# A nanobody against a helix and loop of a NifU domain

An isoleucine on a helix sits at the centre of this site, with an aspartate and a glutamine one turn before it, a lysine and a valine one turn after, and a proline-rich loop alongside. It belongs to the target, a NIF system FeS cluster assembly NifU N-terminal domain-containing protein from Hyphomicrobiales.

Target sequence: MSDNIYSDKILEYAAHISRIGRLNNPDATSKKQAHPCGSTITVDLKVEDHIVIDFAHEIHACVLGQASASLLASHIIGQTTQDLKILRKVIYQMLTQDGPSPQAPFEDFSCLQPIKDYKVRHAATLLPFDATIDCIQQIEENKCSNHSFDKKK

Starting nanobody: QLQLQESGPGLVKPSETLSLTCTVSGGSVSDVLYAWGWIRQPPGKGLEWIGDINRLYGPNYNPSLENRVTISVDTSKNQFSLKLSSVTAADTAVYYCARGNFLSEAGGLFDVRGQGTLVTVSS

This is the structural model for those sequences.
Amino acid sequence: MSDNIYSDKILEYAAHISRIGRLNNPDATSKKQAHPCGSTITVDLKVEDHIVIDFAHEIHACVLGQASASLLASHIIGQTTQDLKILRKVIYQMLTQDGPSPQAPFEDFSCLQPIKDYKVRHAATLLPFDATIDCIQQIEENKCSNHSFDKKK
Amino acid sequence: QLQLQESGPGLVKPSETLSLTCTVSGGSVSDVLYAWGWIRQPPGKGLEWIGDINRLYGPNYNPSLENRVTISVDTSKNQFSLKLSSVTAADTAVYYCARGNFLSEAGGLFDVRGQGTLVTVSS
């Protein structure tokens, strides 16, 4: 009856979440909570030369949040940090502003598009991206600050 | 130093296809940070967004035009293009190519624009 947003892809991704756990030596960690549902995620990230080389997460969310986290985990290794920042904006616009769905290599993320009609689920759906972008921001701020201060002072 | 230059015919017959190319210098059409787009301004009217393209989502079109518009990228020539089929006199406008920056805090849809080219549909 309510199968519109619980497609086969959503259910498959939610059932088989890769990279569950923690990294031993992450470059950054981010813990985020989505309101009002209370979904949570912890993301550990390692980045080398602006490319994600390792990722782990712990997710406590509804099926839609689990599918979203699973999609990101399945596609994040080897991506540039800039591509991930823009990907989050593309997903946000797809959900909230009738924006376009991602194309290859992120075409499977289009399975999240029907969630656009369920505003209370948007925060949980975006949660994995928000935590990942926070990790990227932490990494970039540390490198930029150290380099900038050394040169100027 | 980024520059955008429109090129293409200034006159198109009704029912035919309007075709324009934007040549990008001082930047790369494949840079994911930017959306590359087309806007137009009919005589005496405001600007109308036609569509844009970005590596992560491909083409994205104004719904009022989507059945007639194609935007594509040629990375080898560092160009992107507009094709608008089945034109009428209502499609007479100055056409601009433009760039938007997804990470700009200034926020505007497009932050750099070409000088524009007038395309007249004779009727």

All structures and binding effects here are computed, and none is measured. Numbering runs sequentially along each chain and follows no antibody scheme.

That isoleucine is target Ile86, and all three CDRs of the starting nanobody reach it. Val32 of CDR1 lies against target Gln82, Asp83 and Ile86. In CDR2, Arg55 forms a salt bridge with target Asp83 and a backbone hydrogen bond to Gln103. Its neighbour Leu56 sits among target Ile86, Leu87, Val90 and Phe106 and pairs its backbone with that of Gln103, while binder Tyr57 and Asn60 rest on target Pro100. In CDR3, Phe102 meets target Ile86 and Lys89, and Leu103 meets target Lys85 and Ile86.

## N54V/Y57W

The N54V/Y57W mutant ranks far lower than the start, which remains the running best. In CDR2, Asn54 only grazes target Gln103, and Tyr57 leans on target Pro100. The mutant cannot be placed reliably on the target. An indole may be too large beside the proline, but the loss of the asparagine could also matter.

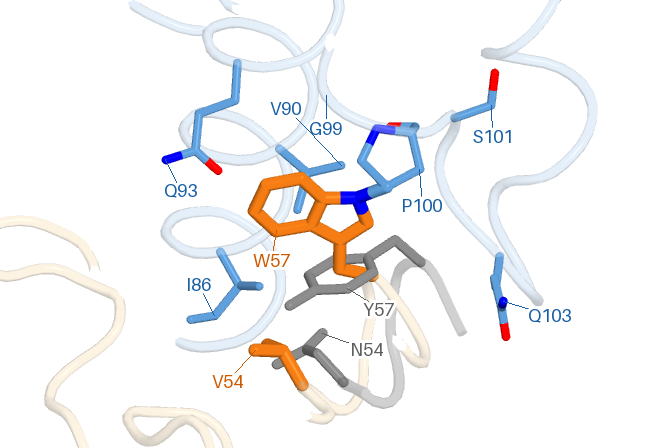
Y57W and N54V near target Val90, Pro100 and Gln103, with old side chains in gray, new ones in orange and target residues in blue. Dashes in these pictures mark polar contacts in a single prediction; a bond that most other predictions lack is treated as absent in the text.

## L56M/N60F

L56M/N60F is predicted to improve binding greatly and becomes the running best. Binder Met56 keeps the leucine's hydrophobic partners and its backbone bond to target Gln103, and also reaches Asp83. Binder Phe60 covers target Gly99 as well as Pro100. The flexible methionine may fit the hydrophobic patch more closely, although this pair cannot separate the two contributions.

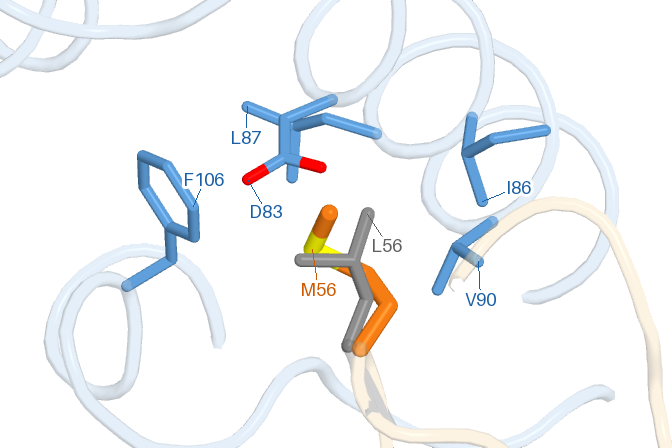
L56M among target Asp83, Ile86, Leu87, Val90 and Phe106.

## L33D/F102Y

With L33D/F102Y, the design ranks far below the running best. Leu33 of CDR1 lightly brushes target Gln82 and Ile86, while Phe102 of CDR3 lies on Ile86 and makes a backbone hydrogen bond to target Lys89. No dependable complex emerges for the mutant. Both mutations bring polar groups toward the central isoleucine, where shedding their water would plausibly be costly.

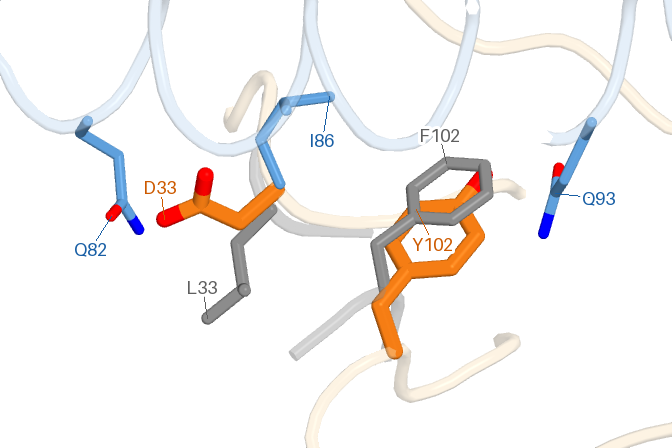
F102Y and L33D, overlaid on the earlier pose, beside target Gln82, Ile86 and Gln93.

## Y57A/F102E

Y57A/F102E is predicted to impair binding severely. It removes two binder rings, that of Tyr57 from target Val90 and Pro100 and that of Phe102 from target Ile86. The mutant's placement is uncertain, but alanine offers little surface, and glutamate is an unlikely partner for an isoleucine.

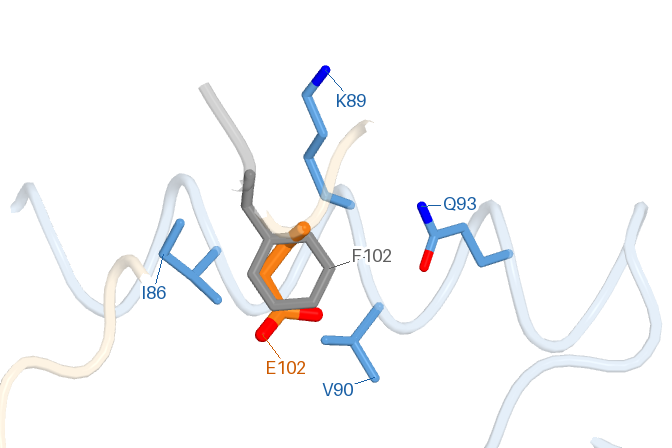
F102E, superposed on the earlier pose, with target Ile86, Lys89, Val90 and Gln93.

## Y57A/F60N

Pairing the same alanine with a return to asparagine, Y57A/F60N, ranks lower than the running best. Binder Ala57 only skims target Val90 and the loop around Pro100, and Asn60 finds no stable partner. Binder Ser104 gains a backbone hydrogen bond to target Lys89, but Arg55 loses its own to target Gln103. Thinner packing over the target loop is the likely cost.

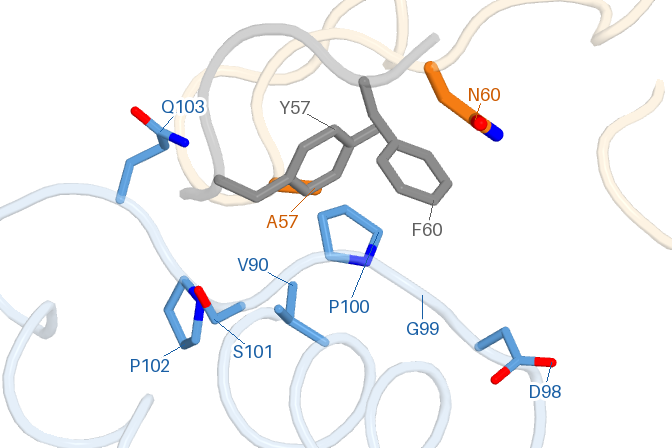
Y57A and F60N with target Val90 and the loop from Asp98 to Gln103.

## V32S/F60N

V32S/F60N ranks higher and takes over as the running best. In CDR1, the valine's packing against target Gln82, Asp83 and Ile86 gives way to a hydrogen bond from Ser32 to Asp83. A small hydroxyl plausibly suits that carboxylate better than a methyl group does. Binder Asn60 again rests on target Pro100, so phenylalanine is dispensable in this setting. The design now carries only V32S and L56M relative to the start.

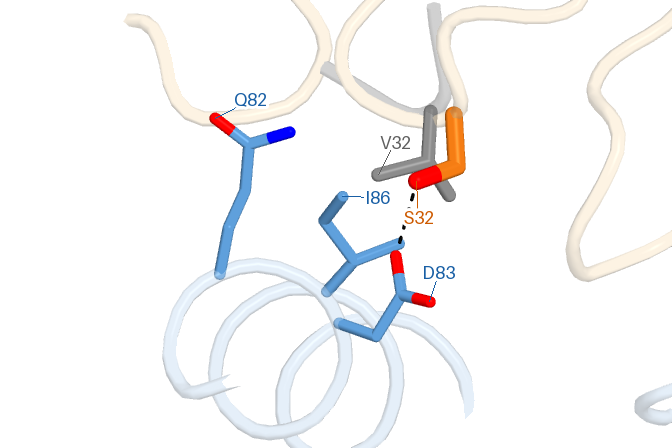
V32S beside target Gln82, Asp83 and Ile86.

## N54F/M56L

The prediction for N54F/M56L is impaired binding. Binder Phe54 trades a faint contact with target Gln103 for one with Ile86. Leu56 keeps target Phe106 and the Gln103 backbone bond but loses the methionine's contacts with the helix. Binder Tyr57 gains hydrogen bonds to target Gln93 and Gln103, while Arg55 and Asn60 let go of the target loop. Since leucine does reach the helix in the starting design, the bulky Phe54 may be displacing CDR2.

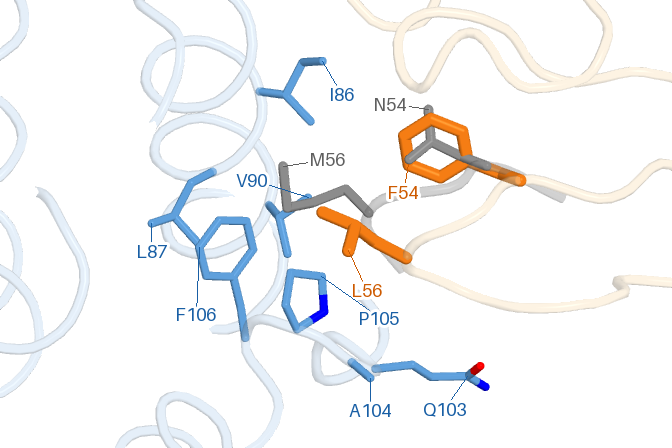
M56L and N54F near target Ile86, Leu87, Val90, Gln103 and Phe106.

## D31T/S104E

D31T/S104E ranks below the running best. At CDR1 position 31, aspartate and threonine alike make only glancing contact with target Gln82. The clearer change is in CDR3, where Ser104 has a backbone hydrogen bond to target Lys89 and Glu104 holds no lasting contact. An acid near a lysine might suggest a salt bridge, but none appears.

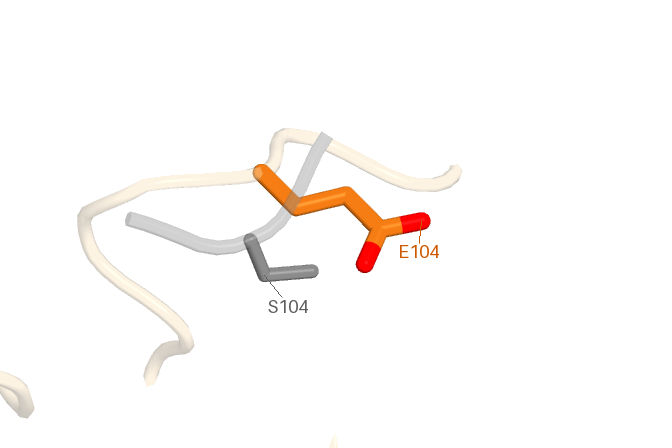
S104E, with no target residue near enough to be drawn.

## L103R/S104W

Changing adjacent CDR3 residues with L103R/S104W is predicted to impair binding sharply. Leu103 lies against target Lys85 and Ile86, whereas Arg103 ends up at target Pro100, which suggests a shifted binding mode. Trp104 just reaches target Gln93, and the backbone bonds from binder positions 102 and 104 to target Lys89 both disappear. A positive charge may be unwelcome between the target's lysines, and the tryptophan's bulk may add to the problem.

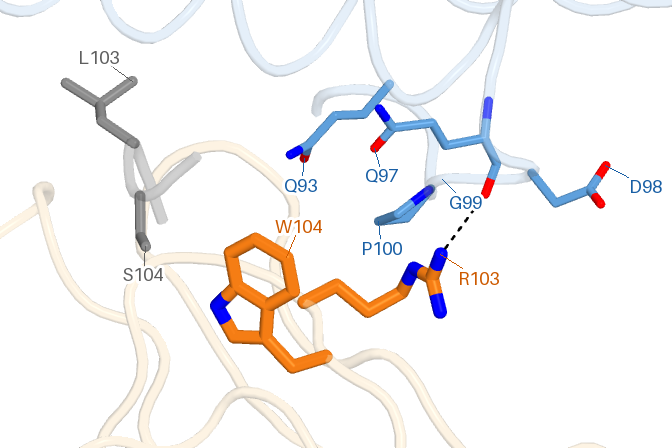
L103R and S104W, with the old binder laid onto the new pose, near target Gln93, Gln97 and Pro100.

## S32I/M56L

The S32I/M56L mutant ranks far lower, with no trustworthy model of the complex. It gives up the hydroxyl that binder Ser32 offers target Asp83, along with the methionine in the hydrophobic patch. This sequence is simply the start with isoleucine for Val32, so the outcome fits a preference for something small and polar there, without isolating it.

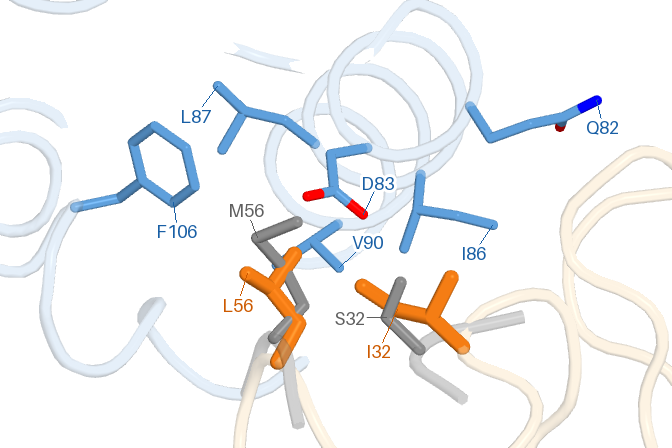
M56L and S32I with target Gln82, Asp83, Ile86 and Phe106.

## L33H/Y57W

For L33H/Y57W, binding is predicted to be strongly impaired. In the running best, Leu33 contacts target Gln82, and Tyr57 spans target Val90 and Pro100. The mutant's contacts cannot be assigned with confidence. Both Trp57 mutants so far fall steeply, which casts suspicion on the larger ring, though each carries a second mutation.

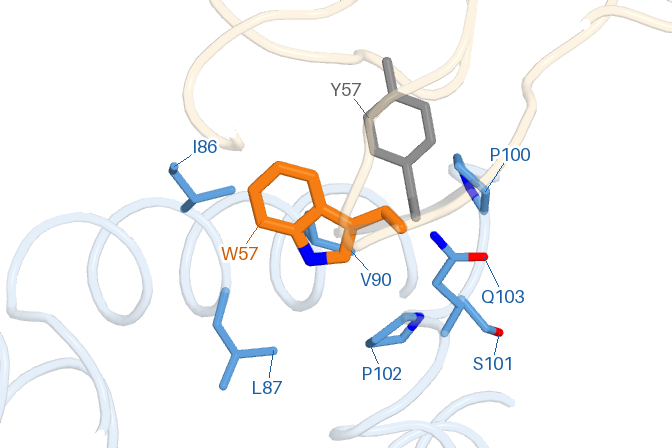
Y57W, placed on the earlier pose, near target Val90, Pro100 and Gln103.

## R55K/M56I

R55K/M56I is predicted to improve binding, and both mutations pass into the running best. Binder Arg55 by now lacks its original salt bridge to target Asp83. Lys55 restores it and keeps the backbone bond to target Gln103. Ile56 retains all the methionine's partners, and binder Ser32 gains a hydrogen bond to target Gln82.

The visible gains are polar, perhaps because the shorter lysine positions its charge more easily. The less flexible, branched isoleucine could equally help by steadying CDR2.

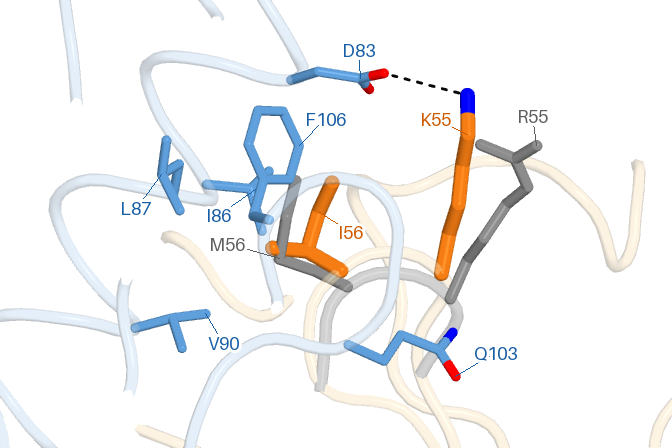
M56I and R55K with target Asp83, Ile86, Leu87, Val90, Gln103 and Phe106.

## Y57F/G58I

Y57F/G58I ranks far beneath the new running best and yields no reliable placement. Binder Tyr57 sits on target Val90 and Pro100, with Gly58 at the fringe of target Gln103. Phenylalanine removes only a hydroxyl, whereas isoleucine adds bulk and restricts a backbone that glycine leaves free. That makes G58I the likelier culprit on chemical grounds alone.

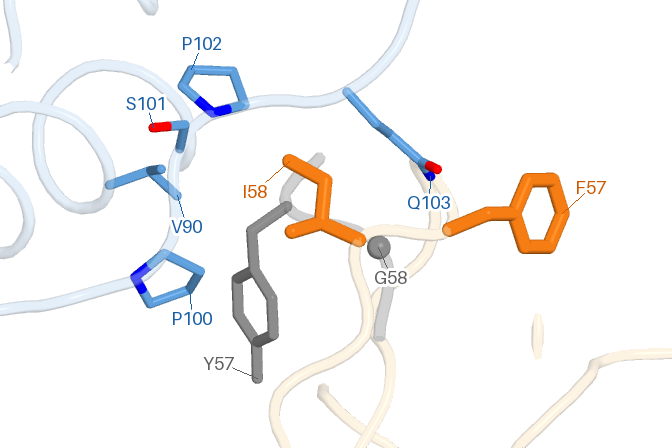
Y57F and G58I, overlaid on the earlier pose, with target Val90 and Pro100 through Gln103.

## F102D/L103F

The CDR3 pair F102D/L103F ranks lower. Binder Phe102 stretches across target Ile86, Lys89, Val90 and Gln93, while Asp102 merely brushes Gln93. Phe103 leaves target Lys85 and covers Ile86, Lys89 and Val90. Binder Asn101 gains a backbone bond to target Lys89 as Ser104 loses one. The new ring seems to take over part of the old ring's job, which may limit the damage.

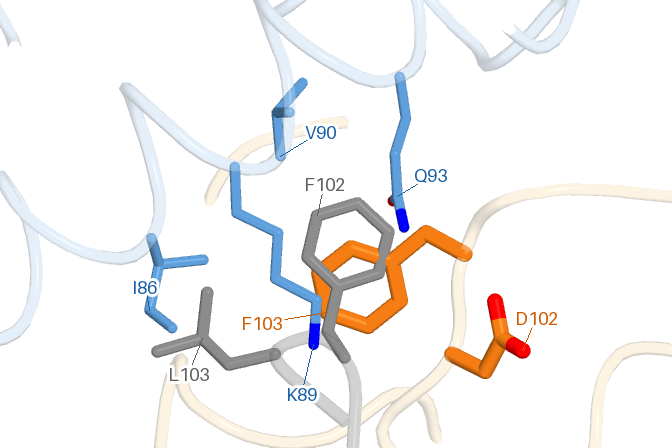
L103F and F102D, with the old binder laid onto the new pose, against target Ile86, Lys89, Val90 and Gln93.

## D31E/P59L

D31E/P59L is predicted to impair binding. Binder Asp31 now hydrogen-bonds to target Gln82, and the longer Glu31 loses that contact. Position 59 in CDR2 stays peripheral with either residue. Also lost are the bond from binder Ser32 to Gln82, the Lys55 salt bridge, and the contact of Leu103 with target Lys89. Either the longer acid or a loop loosened by losing its proline could unsettle this network.

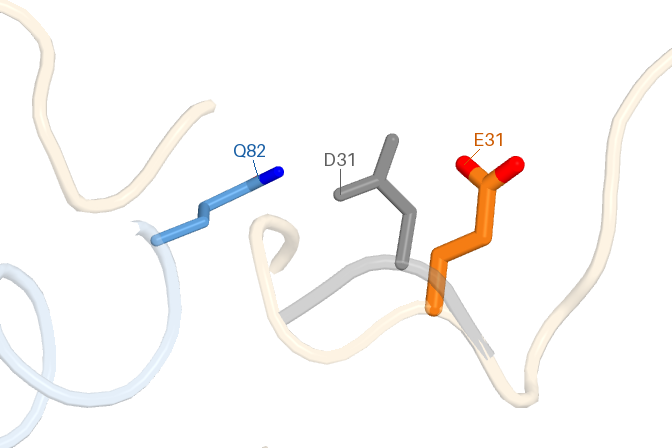
D31E beside target Gln82.

## N54F/L103D

With N54F/L103D, the nanobody ranks far lower, and its position on the target is unresolved. Binder Asn54 lies at the edge of target Ile86 and Gln103, while Leu103 nestles against target Lys85, Ile86 and Lys89. Aspartate might complement the lysines' charges, but the leucine probably uses their hydrocarbon stems. Phe54 also appears in an earlier lower-ranked mutant and may share the blame.

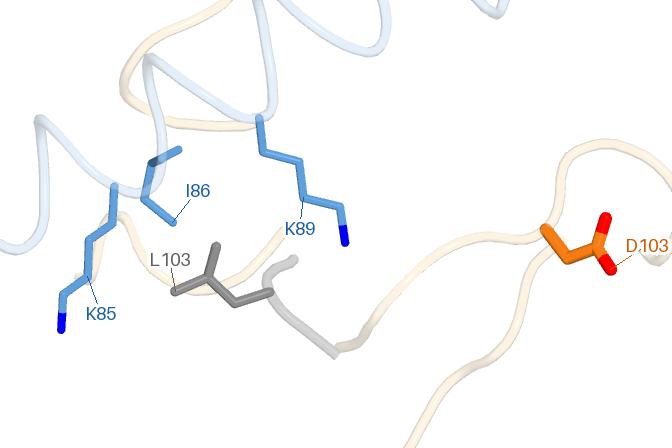
L103D, superposed on the earlier pose, with target Lys85, Ile86 and Lys89.

## D31Y/I56P

D31Y/I56P is predicted to impair binding heavily, and no convincing complex results. Tyrosine replaces the binder aspartate that bonds to target Gln82. Proline probably fills the hydrophobic patch less well than Ile56, and its constrained backbone, lacking an amide hydrogen, could disrupt the pairing with target Gln103.

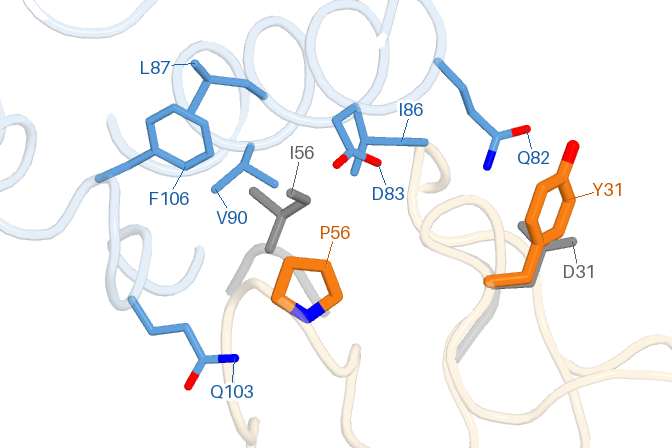
I56P and D31Y, placed on the earlier pose, near target Gln82, Ile86, Gln103 and Phe106.

## The overall best and what the target favors

The best design is the one reached with R55K/M56I. It differs from the start by V32S/R55K/L56I, ranks far higher, and has a confidently predicted interface.

Final nanobody: QLQLQESGPGLVKPSETLSLTCTVSGGSVSDSLYAWGWIRQPPGKGLEWIGDINKIYGPNYNPSLENRVTISVDTSKNQFSLKLSSVTAADTAVYYCARGNFLSEAGGLFDVRGQGTLVTVSS

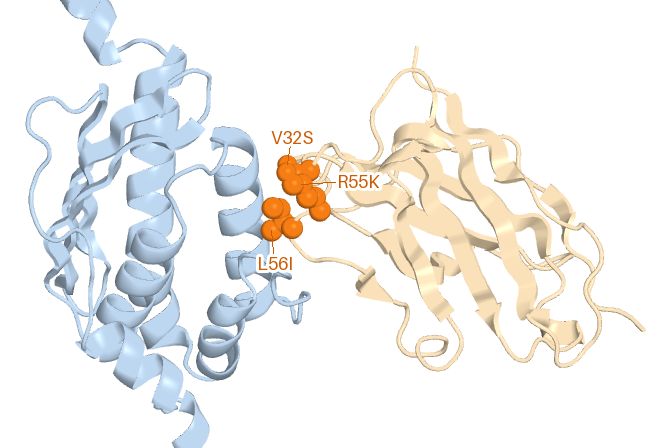
The final complex, with the target in pale blue, the binder in pale orange and side chains that differ from the start as orange spheres.

The predictions favor a hydrophobic centre around target Ile86. Binder position 56 wants a nonpolar side chain, isoleucine or methionine, that also reaches target Leu87, Val90 and Phe106 while its backbone pairs with Gln103. Binder Tyr57 covers target Val90 and Pro100, and asparagine suffices at position 60. In CDR3, aromatic Phe102 and aliphatic Leu103 cover the helix, with backbone bonds from Phe102 and Ser104 to target Lys89.

At the polar edge formed by target Gln82 and Asp83, the favored binder residues are short hydrogen-bonding ones, Asp31 and Ser32, together with Lys55 for the salt bridge.

Because the mutations come in pairs, what to avoid is an inference. The predictions argue against charges at binder positions 102 to 104, polar replacements for Leu33, hydrophobic residues at 32 and 54, alanine or tryptophan at 57, and changes likely to alter the CDR2 backbone at 56, 58 or 59.